Client: Which surface of the target does this binder cover?

Consultant: A mostly helical face of bacterioferritin, the bacterial iron-storage protein, where hydrophobic side chains lie among charged ones beside a stretch of loop. All the structures and outcomes we discuss are computed, not measured.

Client: Here is the target: MRGDPKVIEILNDVLTAELTAINQYFIHAKMCENWGYRRLADHVRHESIDEMKHADQVIDRILFLEGVPNMQRLNPVRVGETVPEQFESDLQLEYTAIARLNDGIASCVTAGDNATRHLLEEILVSEEEHADWLETQIGLIGQLGEAGYLAQQLYD

And the starting minibinder, 69 residues long: GPKTLDEFLEQAKERLGRETRSPRIYQVYVQILLSQYLLLKENFGEEEEEENIAALDSFVDEFLEHYRR

Predicted complex (target, then binder):
Amino acid sequence: MRGDPKVIEILNDVLTAELTAINQYFIHAKMCENWGYRRLADHVRHESIDEMKHADQVIDRILFLEGVPNMQRLNPVRVGETVPEQFESDLQLEYTAIARLNDGIASCVTAGDNATRHLLEEILVSEEEHADWLETQIGLIGQLGEAGYLAQQLYD
Amino acid sequence: GPKTLDEFLEQAKERLGRETRSPRIYQVYVQILLSQYLLLKENFGEEEEEENIAALDSFVDEFLEHYRR
């Protein structure tokens, strides 16, 4: 079925953000694993896989609407050198994604594309949950200190 | 499991092609995996090639499990 070109553009903007998140969370998870923080590494790896699942759904929708997935645009991957830096970098990526998804949802309403709206709303809930988790971890670092927080991340 | 990028990509293409609905989707996934490989190489170096490939293979395994859910 032919989709609205503006909706396809929105889906490709979301796809660019998803591809960026997949890579950033993947490398952060691997770095945490290398440092010995197994519990943290496992969680962050699952977040990367969730973004891959989001990308899969977005690609499927673009193809259903007879659009072309745009793989040529990628935002910078911002690798944190410490766990707190990684959390701050990841949280900024989530805030940007949430803003984009809310704008995209409004545009889907205008276009009368409720199926794309539904997909973006499901992704939005997932991104809000991830942002909340990151905010909680940053708060725990403040309460426990970095060493105390990381001591709890050695074991799953 | 695979020990080189070429072995990994060949196996990953077969596995993703079995689970995905379109050759176009499958090409997108291959590009994602190549991007991840370059990040691993940049951050851990070529001497960690076998470990880097194992990390990619594990990612594909976990993604395919989530995909079927």
């Amino acid at each position: 079925m032919r989709g609205d070109p503006k909706v396809i553009e929105i889906l490709n903007d979301v796809l660019t953000a998803e591809l960026t998140a997949i890579n950033q969370y993947f490398i952060h998870a691997k770095m945490c694993e290398n440092w010995g923080y197994r519990r943290l590494a496992d969680h962050v790896r699952h977040e990367s896989i969730d973004e891959m699942k989001h990308a899969d759904q977005v690609i499927d929708r673009i193809l259903f609407l007879e659009g072309v997935p745009n793989m040529q645009r990628l935002n910078p991957v911002r690798v944190g050198e410490t766990v707190p830096e990684q959390f701050e970098s990841d949280l900024q990526l989530e805030y940007t994604a949430i803003a984009r998804l809310n704008d995209g949802i409004a545009s889907c309403v205008t276009a009368g594309d409720n199926a794309t709206r539904h997909l973006l709303e499901e992704i939005l809930v997932s991104e809000e949950e991830h942002a909340d988790w990151l905010e909680t971890q940053i708060g725990l670092i403040g309460q426990l200190g970095e060493a105390g927080y990381l001591a709890q991340q050695l074991y799953d | 499991g695979p020990k080189t990028l070429d072995e990994f990509l060949e196996q990953a293409k077969e596995r993703l092609g079995r689970e995905t609905r379109s050759p176009r989707i499958y090409q997108v996934y291959v590009q994602i995996l190549l991007s991840q490989y370059l990040l691993l190489k940049e951050n851990f170096g070529e001497e960690e090639e076998e470990e880097n490939i194992a990390a990619l293979d594990s990612f594909v395994d976990e993604f395919l499990e989530h995909y079927r859910r």

How do they meet?

Consultant: Mainly through the binder's helices 2 and 3, which lie over target Phe26, Met52 and their neighbours. Each design is made from the best so far, the baseline, and compared with it.

Client: Binder Leu40, in helix 2, touches target Phe26 and Lys30. What does L40F do?

Consultant: It brings a large predicted loss. The binder can no longer be placed reliably, so new contacts are unknown. The ring may be too bulky for the space leucine fills.

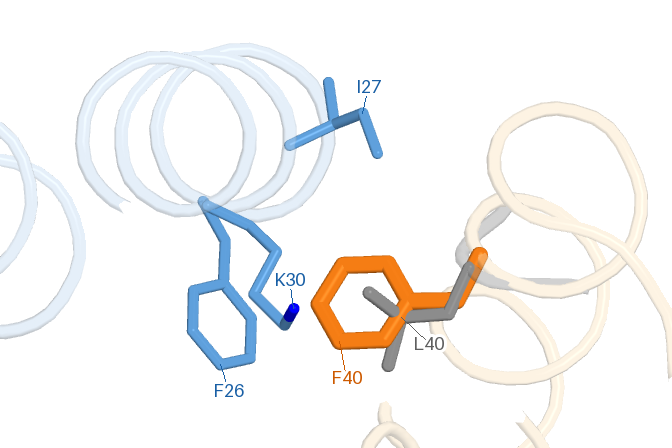
L40F beside target Phe26, Ile27 and Lys30, with the old side chain gray, the new one orange and target residues blue. Here and below, any dashes link polar atoms that lie close in one sampled model; only those that persist from model to model count as bonds in the text.

Client: What about V28L? That helix 2 valine rests against target Ile59 and Met71.

Consultant: This design is predicted to bind better and becomes the baseline. Leucine keeps those contacts and reaches target Pro69, so its extra length probably covers more of the hydrophobic loop surface.

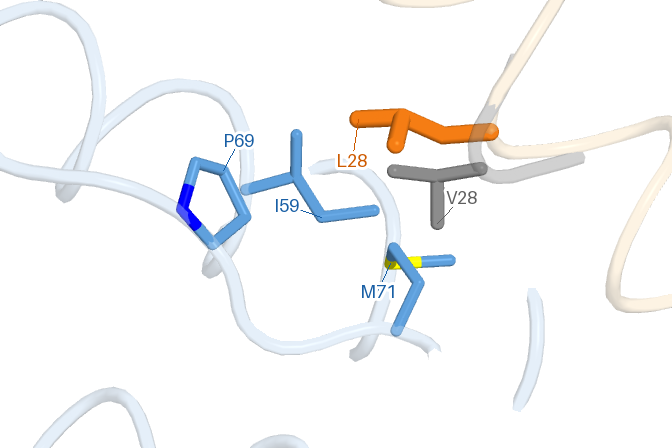
V28L with target Ile59, Pro69 and Met71.

Client: And L40V, at the leucine next to target Phe26 and Lys30?

Consultant: It ranks far lower. Valine touches the same residues, but elsewhere binder Tyr29 loses its hydrogen bond to target Asp56, and binder Ile32 and Phe59 leave target Met52. The shorter, beta-branched side chain may change how the helices sit.

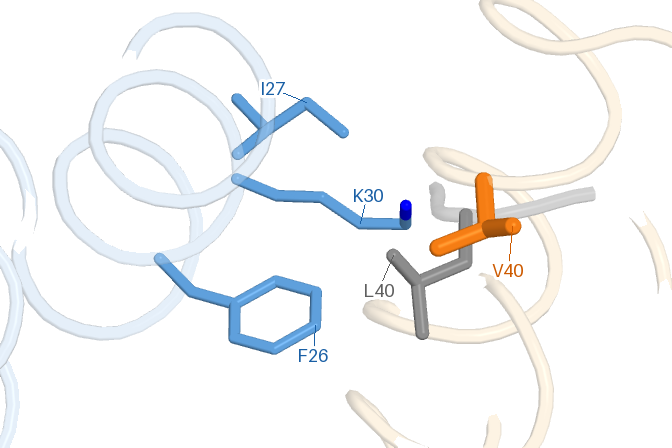
L40V with target Phe26, Ile27 and Lys30.

Client: Binder Leu39, also in helix 2, contacts target Asn23 and Val77. How does L39Y fare?

Consultant: It is expected to reduce affinity sharply, and no trustworthy arrangement of the complex emerges. Tyrosine may be too long and rigid to fit between the target's helix and loop.

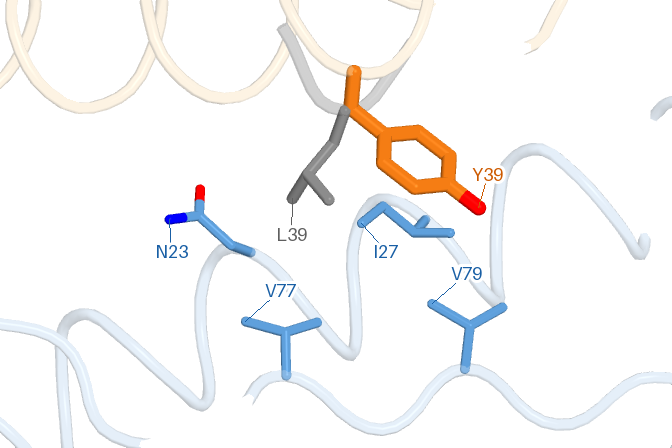
L39Y with target Asn23, Ile27, Val77 and Val79.

Client: Q36N shortens a helix 2 glutamine that lies against target Phe26. What happens?

Consultant: The design is predicted to bind worse. Asparagine still touches target Phe26 and even adds a hydrogen bond to target Asn23, so the contacts don't explain the loss.

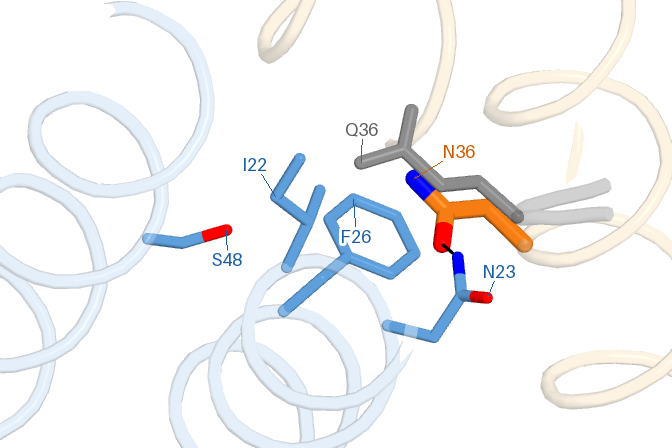
Q36N with target Ile22, Asn23, Phe26 and Ser48.

Client: In helix 3, binder Phe59 sits against target Phe26, Ser48, Ile49 and Met52. What of F59A?

Consultant: That is a large predicted loss. Alanine only grazes target Phe26, and the hydrogen bond from binder Tyr29 to target Asp56 disappears. Removing the ring probably leaves a hollow in the middle of the interface.

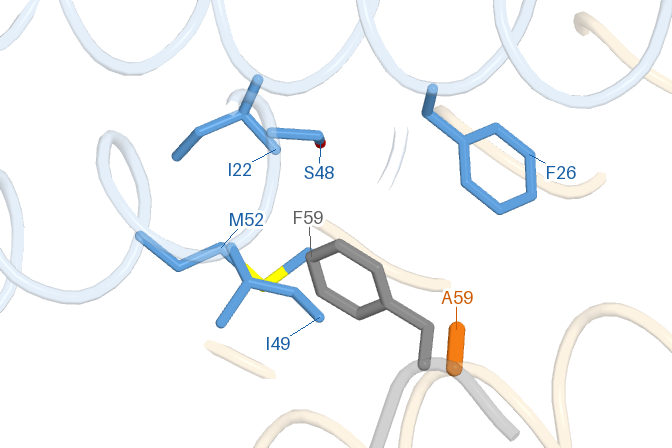
F59A with target Ile22, Phe26, Ser48, Ile49 and Met52.

Client: How about F63W with H66E, both in helix 3? In the baseline, the phenylalanine touches target Met52, Lys53 and Asp56, and the histidine touches target Ile49 and Lys53.

Consultant: The pair is expected to enhance affinity, and both join the baseline. Tryptophan keeps the old contacts and adds target Ile49, while glutamate stays against that isoleucine and forms a salt bridge with target Lys53. The broader ring, the complementary charge or both could help; neither mutation is isolated.

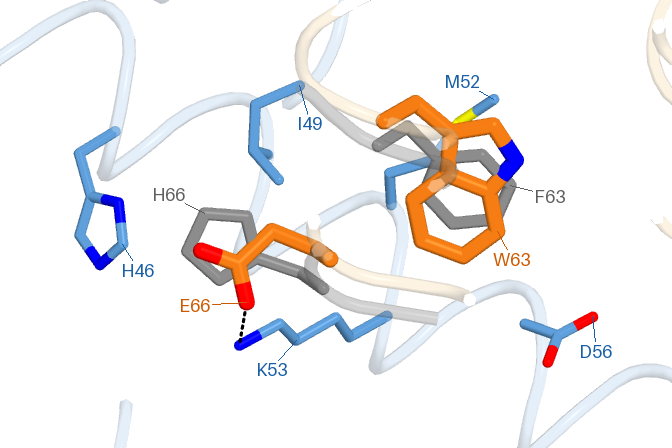
F63W and H66E with target His46, Ile49, Met52, Lys53 and Asp56.

Client: Binder Tyr29, in helix 2, lies on target Met52 and Asp56 and hydrogen-bonds to the latter. What does Y29L give?

Consultant: It is predicted to destabilize the complex greatly. Leucine just brushes target Met52 and cannot make the hydrogen bond. Binder Arg24 gains salt bridges to target Asp56 and Asp60, but these apparently cannot make up for the ring and its hydroxyl.

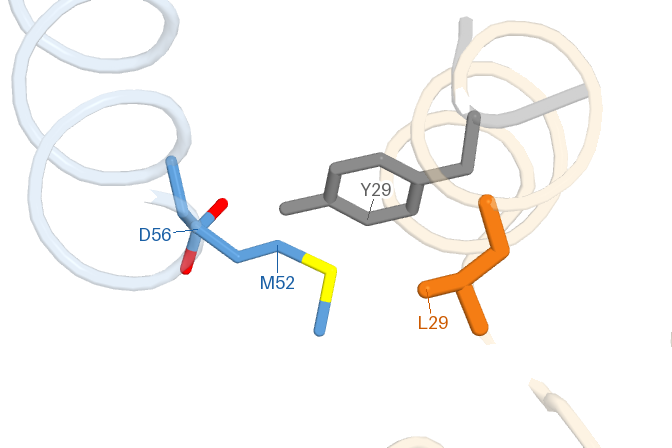
Y29L with target Met52 and Asp56.

Client: Farther along helix 2, binder Phe44 covers target Ile27, Lys30, Met31 and Asn34. What about F44Q?

Consultant: The design ranks far lower, and its position on the target is uncertain. A polar amide is probably a poor partner for this largely nonpolar patch.

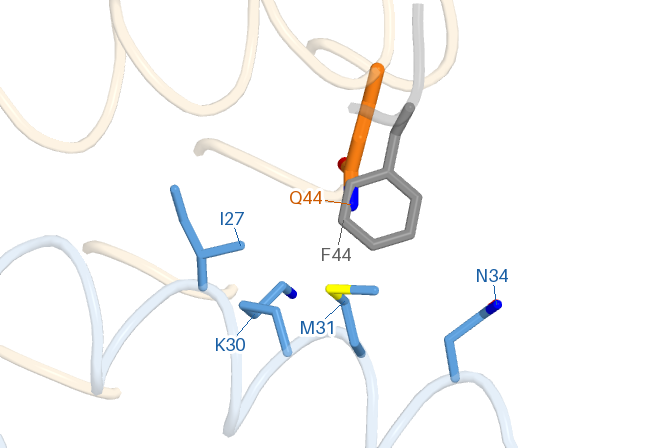
F44Q with target Ile27, Lys30, Met31 and Asn34.

Client: Take A55I with W63Q, in helix 3. The alanine touches target Lys30, and the tryptophan touches target Ile49, Met52, Lys53 and Asp56.

Consultant: Together they are predicted to bind much worse, with no dependable structure to inspect. Isoleucine might crowd a tight spot, and glutamine gives up a broad aromatic surface, but their effects can't be separated.

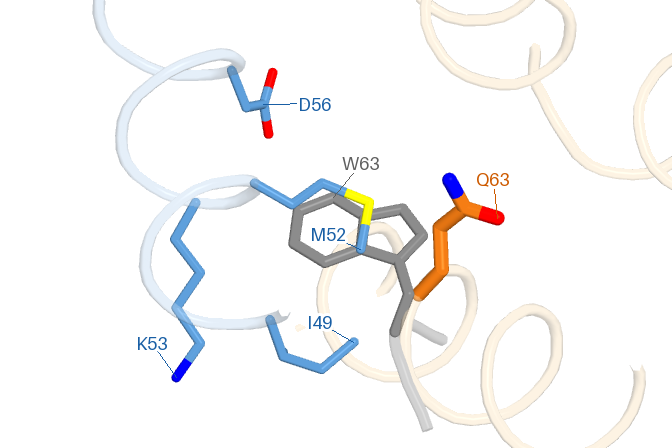
W63Q with target Ile49, Met52, Lys53 and Asp56.

Client: What does F59M do, replacing the ring that meets target Phe26, Ser48, Ile49 and Met52?

Consultant: It gives a predicted loss. Methionine keeps target Phe26 and reaches target Arg45, but drops the ring's other contacts. A flexible hydrophobic chain seems to fill this space only in part.

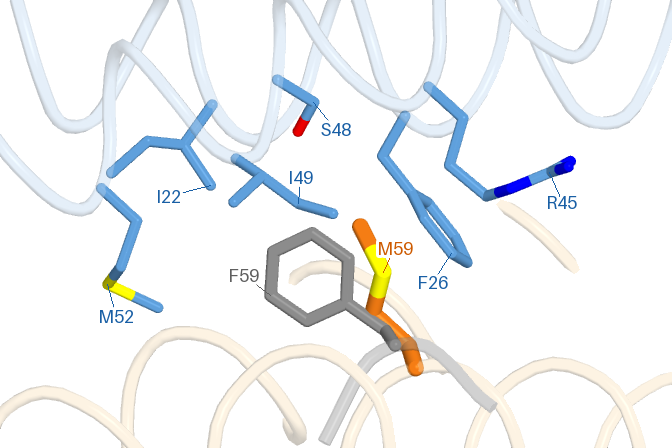
F59M with target Ile22, Phe26, Arg45, Ser48, Ile49 and Met52.

Client: And F44I, at the ring over target Ile27, Lys30, Met31 and Asn34?

Consultant: It is predicted to stabilize the complex and enters the baseline. Isoleucine touches only target Ile27 and Lys30, while binder Asn43 gains contact with target Val79, and binder Tyr67 with target Asp56. A smaller side chain that stays hydrophobic, as glutamine does not, may let the binder settle more snugly.

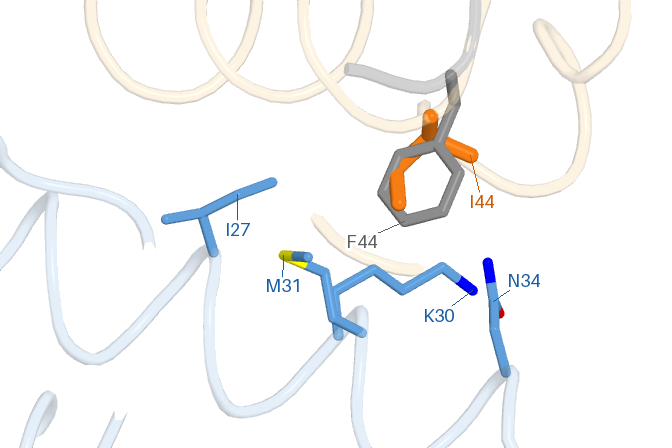
F44I with target Ile27, Lys30, Met31 and Asn34.

Client: On this baseline, binder Gln36 still lies against target Phe26. How does Q36N do here?

Consultant: This time the predicted loss is large. Asparagine keeps target Phe26, but binder Ile25, Leu28 and Ile32 lose target Leu63, Pro69 and Met71, respectively. Given both results, glutamine's extra length may help seat helix 2.

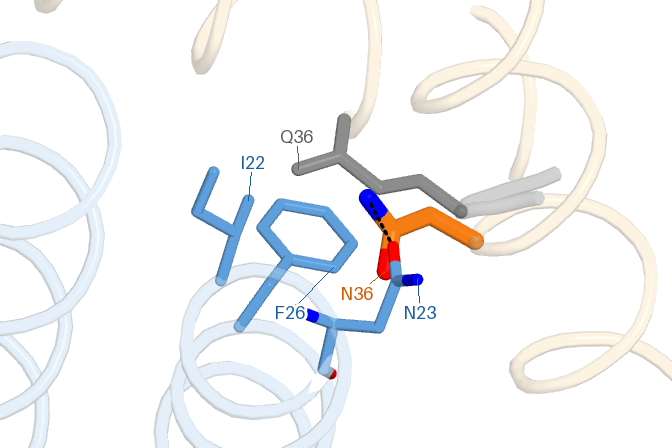
Q36N with target Ile22, Asn23 and Phe26.

Client: Consider N52F with E62I, in helix 3. Binder Asn52 has no consistent target contact. Binder Glu62 touches target Arg45 and Ile49, with a salt bridge to that arginine and a hydrogen bond to target His46.

Consultant: These mutations are expected to reduce affinity greatly, and the modelled placement is unreliable. Isoleucine cannot make glutamate's polar interactions, which may matter, though the new phenylalanine could also be responsible.

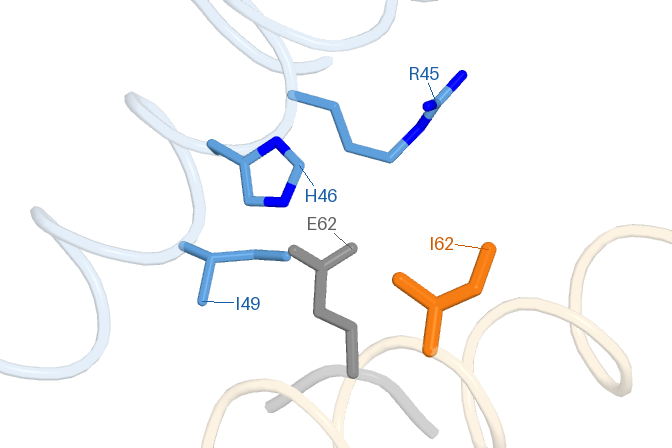
E62I with target Arg45, His46 and Ile49.

Client: Binder Ser35, in helix 2, only skims target Asn23 and Leu74. What follows from S35N?

Consultant: It ranks far lower. Asparagine skims the same residues, while binder Ile25, Leu28 and Tyr67 lose target Leu63, Pro69 and Asp56, respectively. Nothing local explains so large an effect, though a shift of the helix is possible.

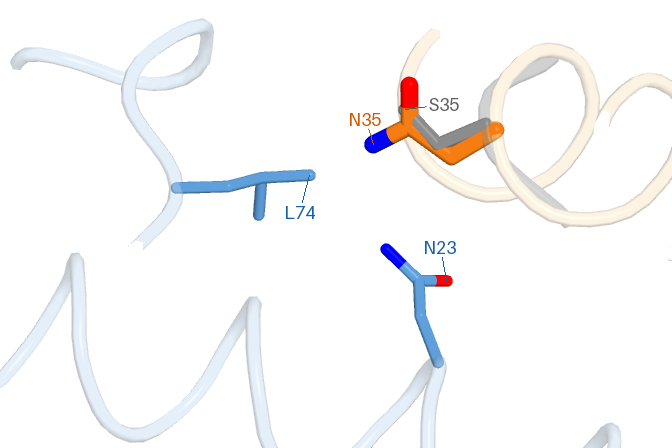
S35N with target Asn23 and Leu74.

Client: What about L40A with E62L? The helix 2 leucine contacts target Phe26 and Lys30, and the helix 3 glutamate engages target Arg45, His46 and Ile49.

Consultant: The design is predicted to bind far worse, and its contacts can't be established. Alanine probably leaves a gap, and leucine cannot form the salt bridge, but either mutation could dominate.

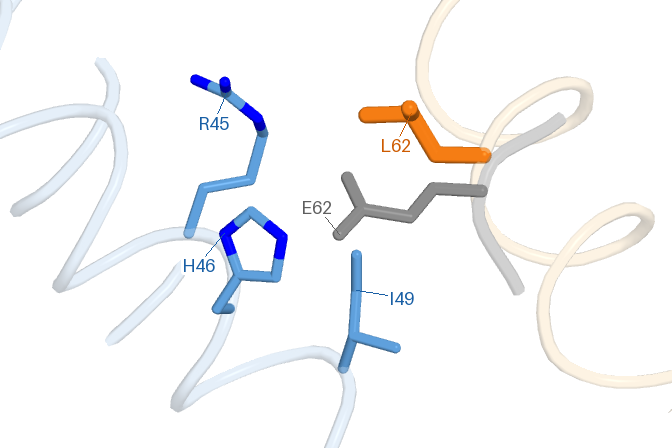
E62L with target Arg45, His46 and Ile49.

Client: Which design is best overall?

Consultant: The one carrying V28L, F44I, F63W and H66E. It ranks far higher than the start, and its interface is predicted with confidence. Its sequence is: GPKTLDEFLEQAKERLGRETRSPRIYQLYVQILLSQYLLLKENIGEEEEEENIAALDSFVDEWLEEYRR

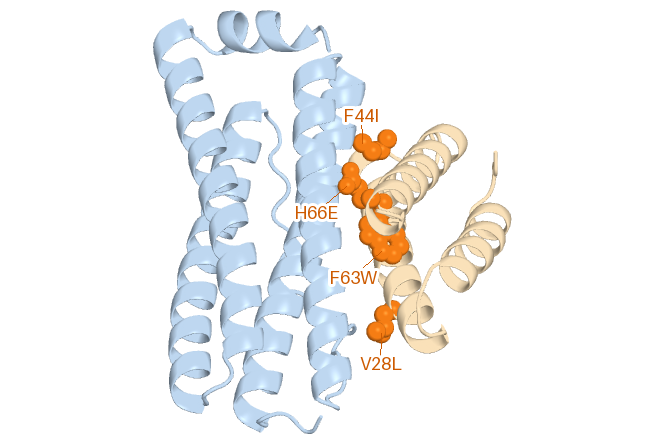
The whole final complex, with the target pale blue, the binder pale orange and the side chains that differ from the start as orange spheres.

Client: So what does this target want from a binder?

Consultant: The predictions favor a closely fitted hydrophobic centre over target Phe26 and Met52. There, binder position 59 does better with phenylalanine than with methionine or alanine, position 40 with leucine than with phenylalanine or valine, and position 36 with glutamine than with asparagine. Binder Ile32 also sits in this centre, though no mutation tests it.

Around that, they favor aliphatic side chains on the binder: Leu28 reaching target Pro69 and Met71, Leu39 beside target Val77, and Ile44 over target Ile27 and Lys30.

They also favor matching the target's polar groups, with binder Tyr29 hydrogen-bonded to target Asp56, binder Glu62 paired with target Arg45, and binder Glu66 with target Lys53. Support for those glutamates, and for binder Trp63 against target Met52, comes only from paired mutations.

By these predictions, avoid aromatic bulk at binder positions 39 and 40, smaller side chains at 29, 36, 40 and 59, a polar amide at 44, and asparagine at 35, even though that position scarcely meets the target.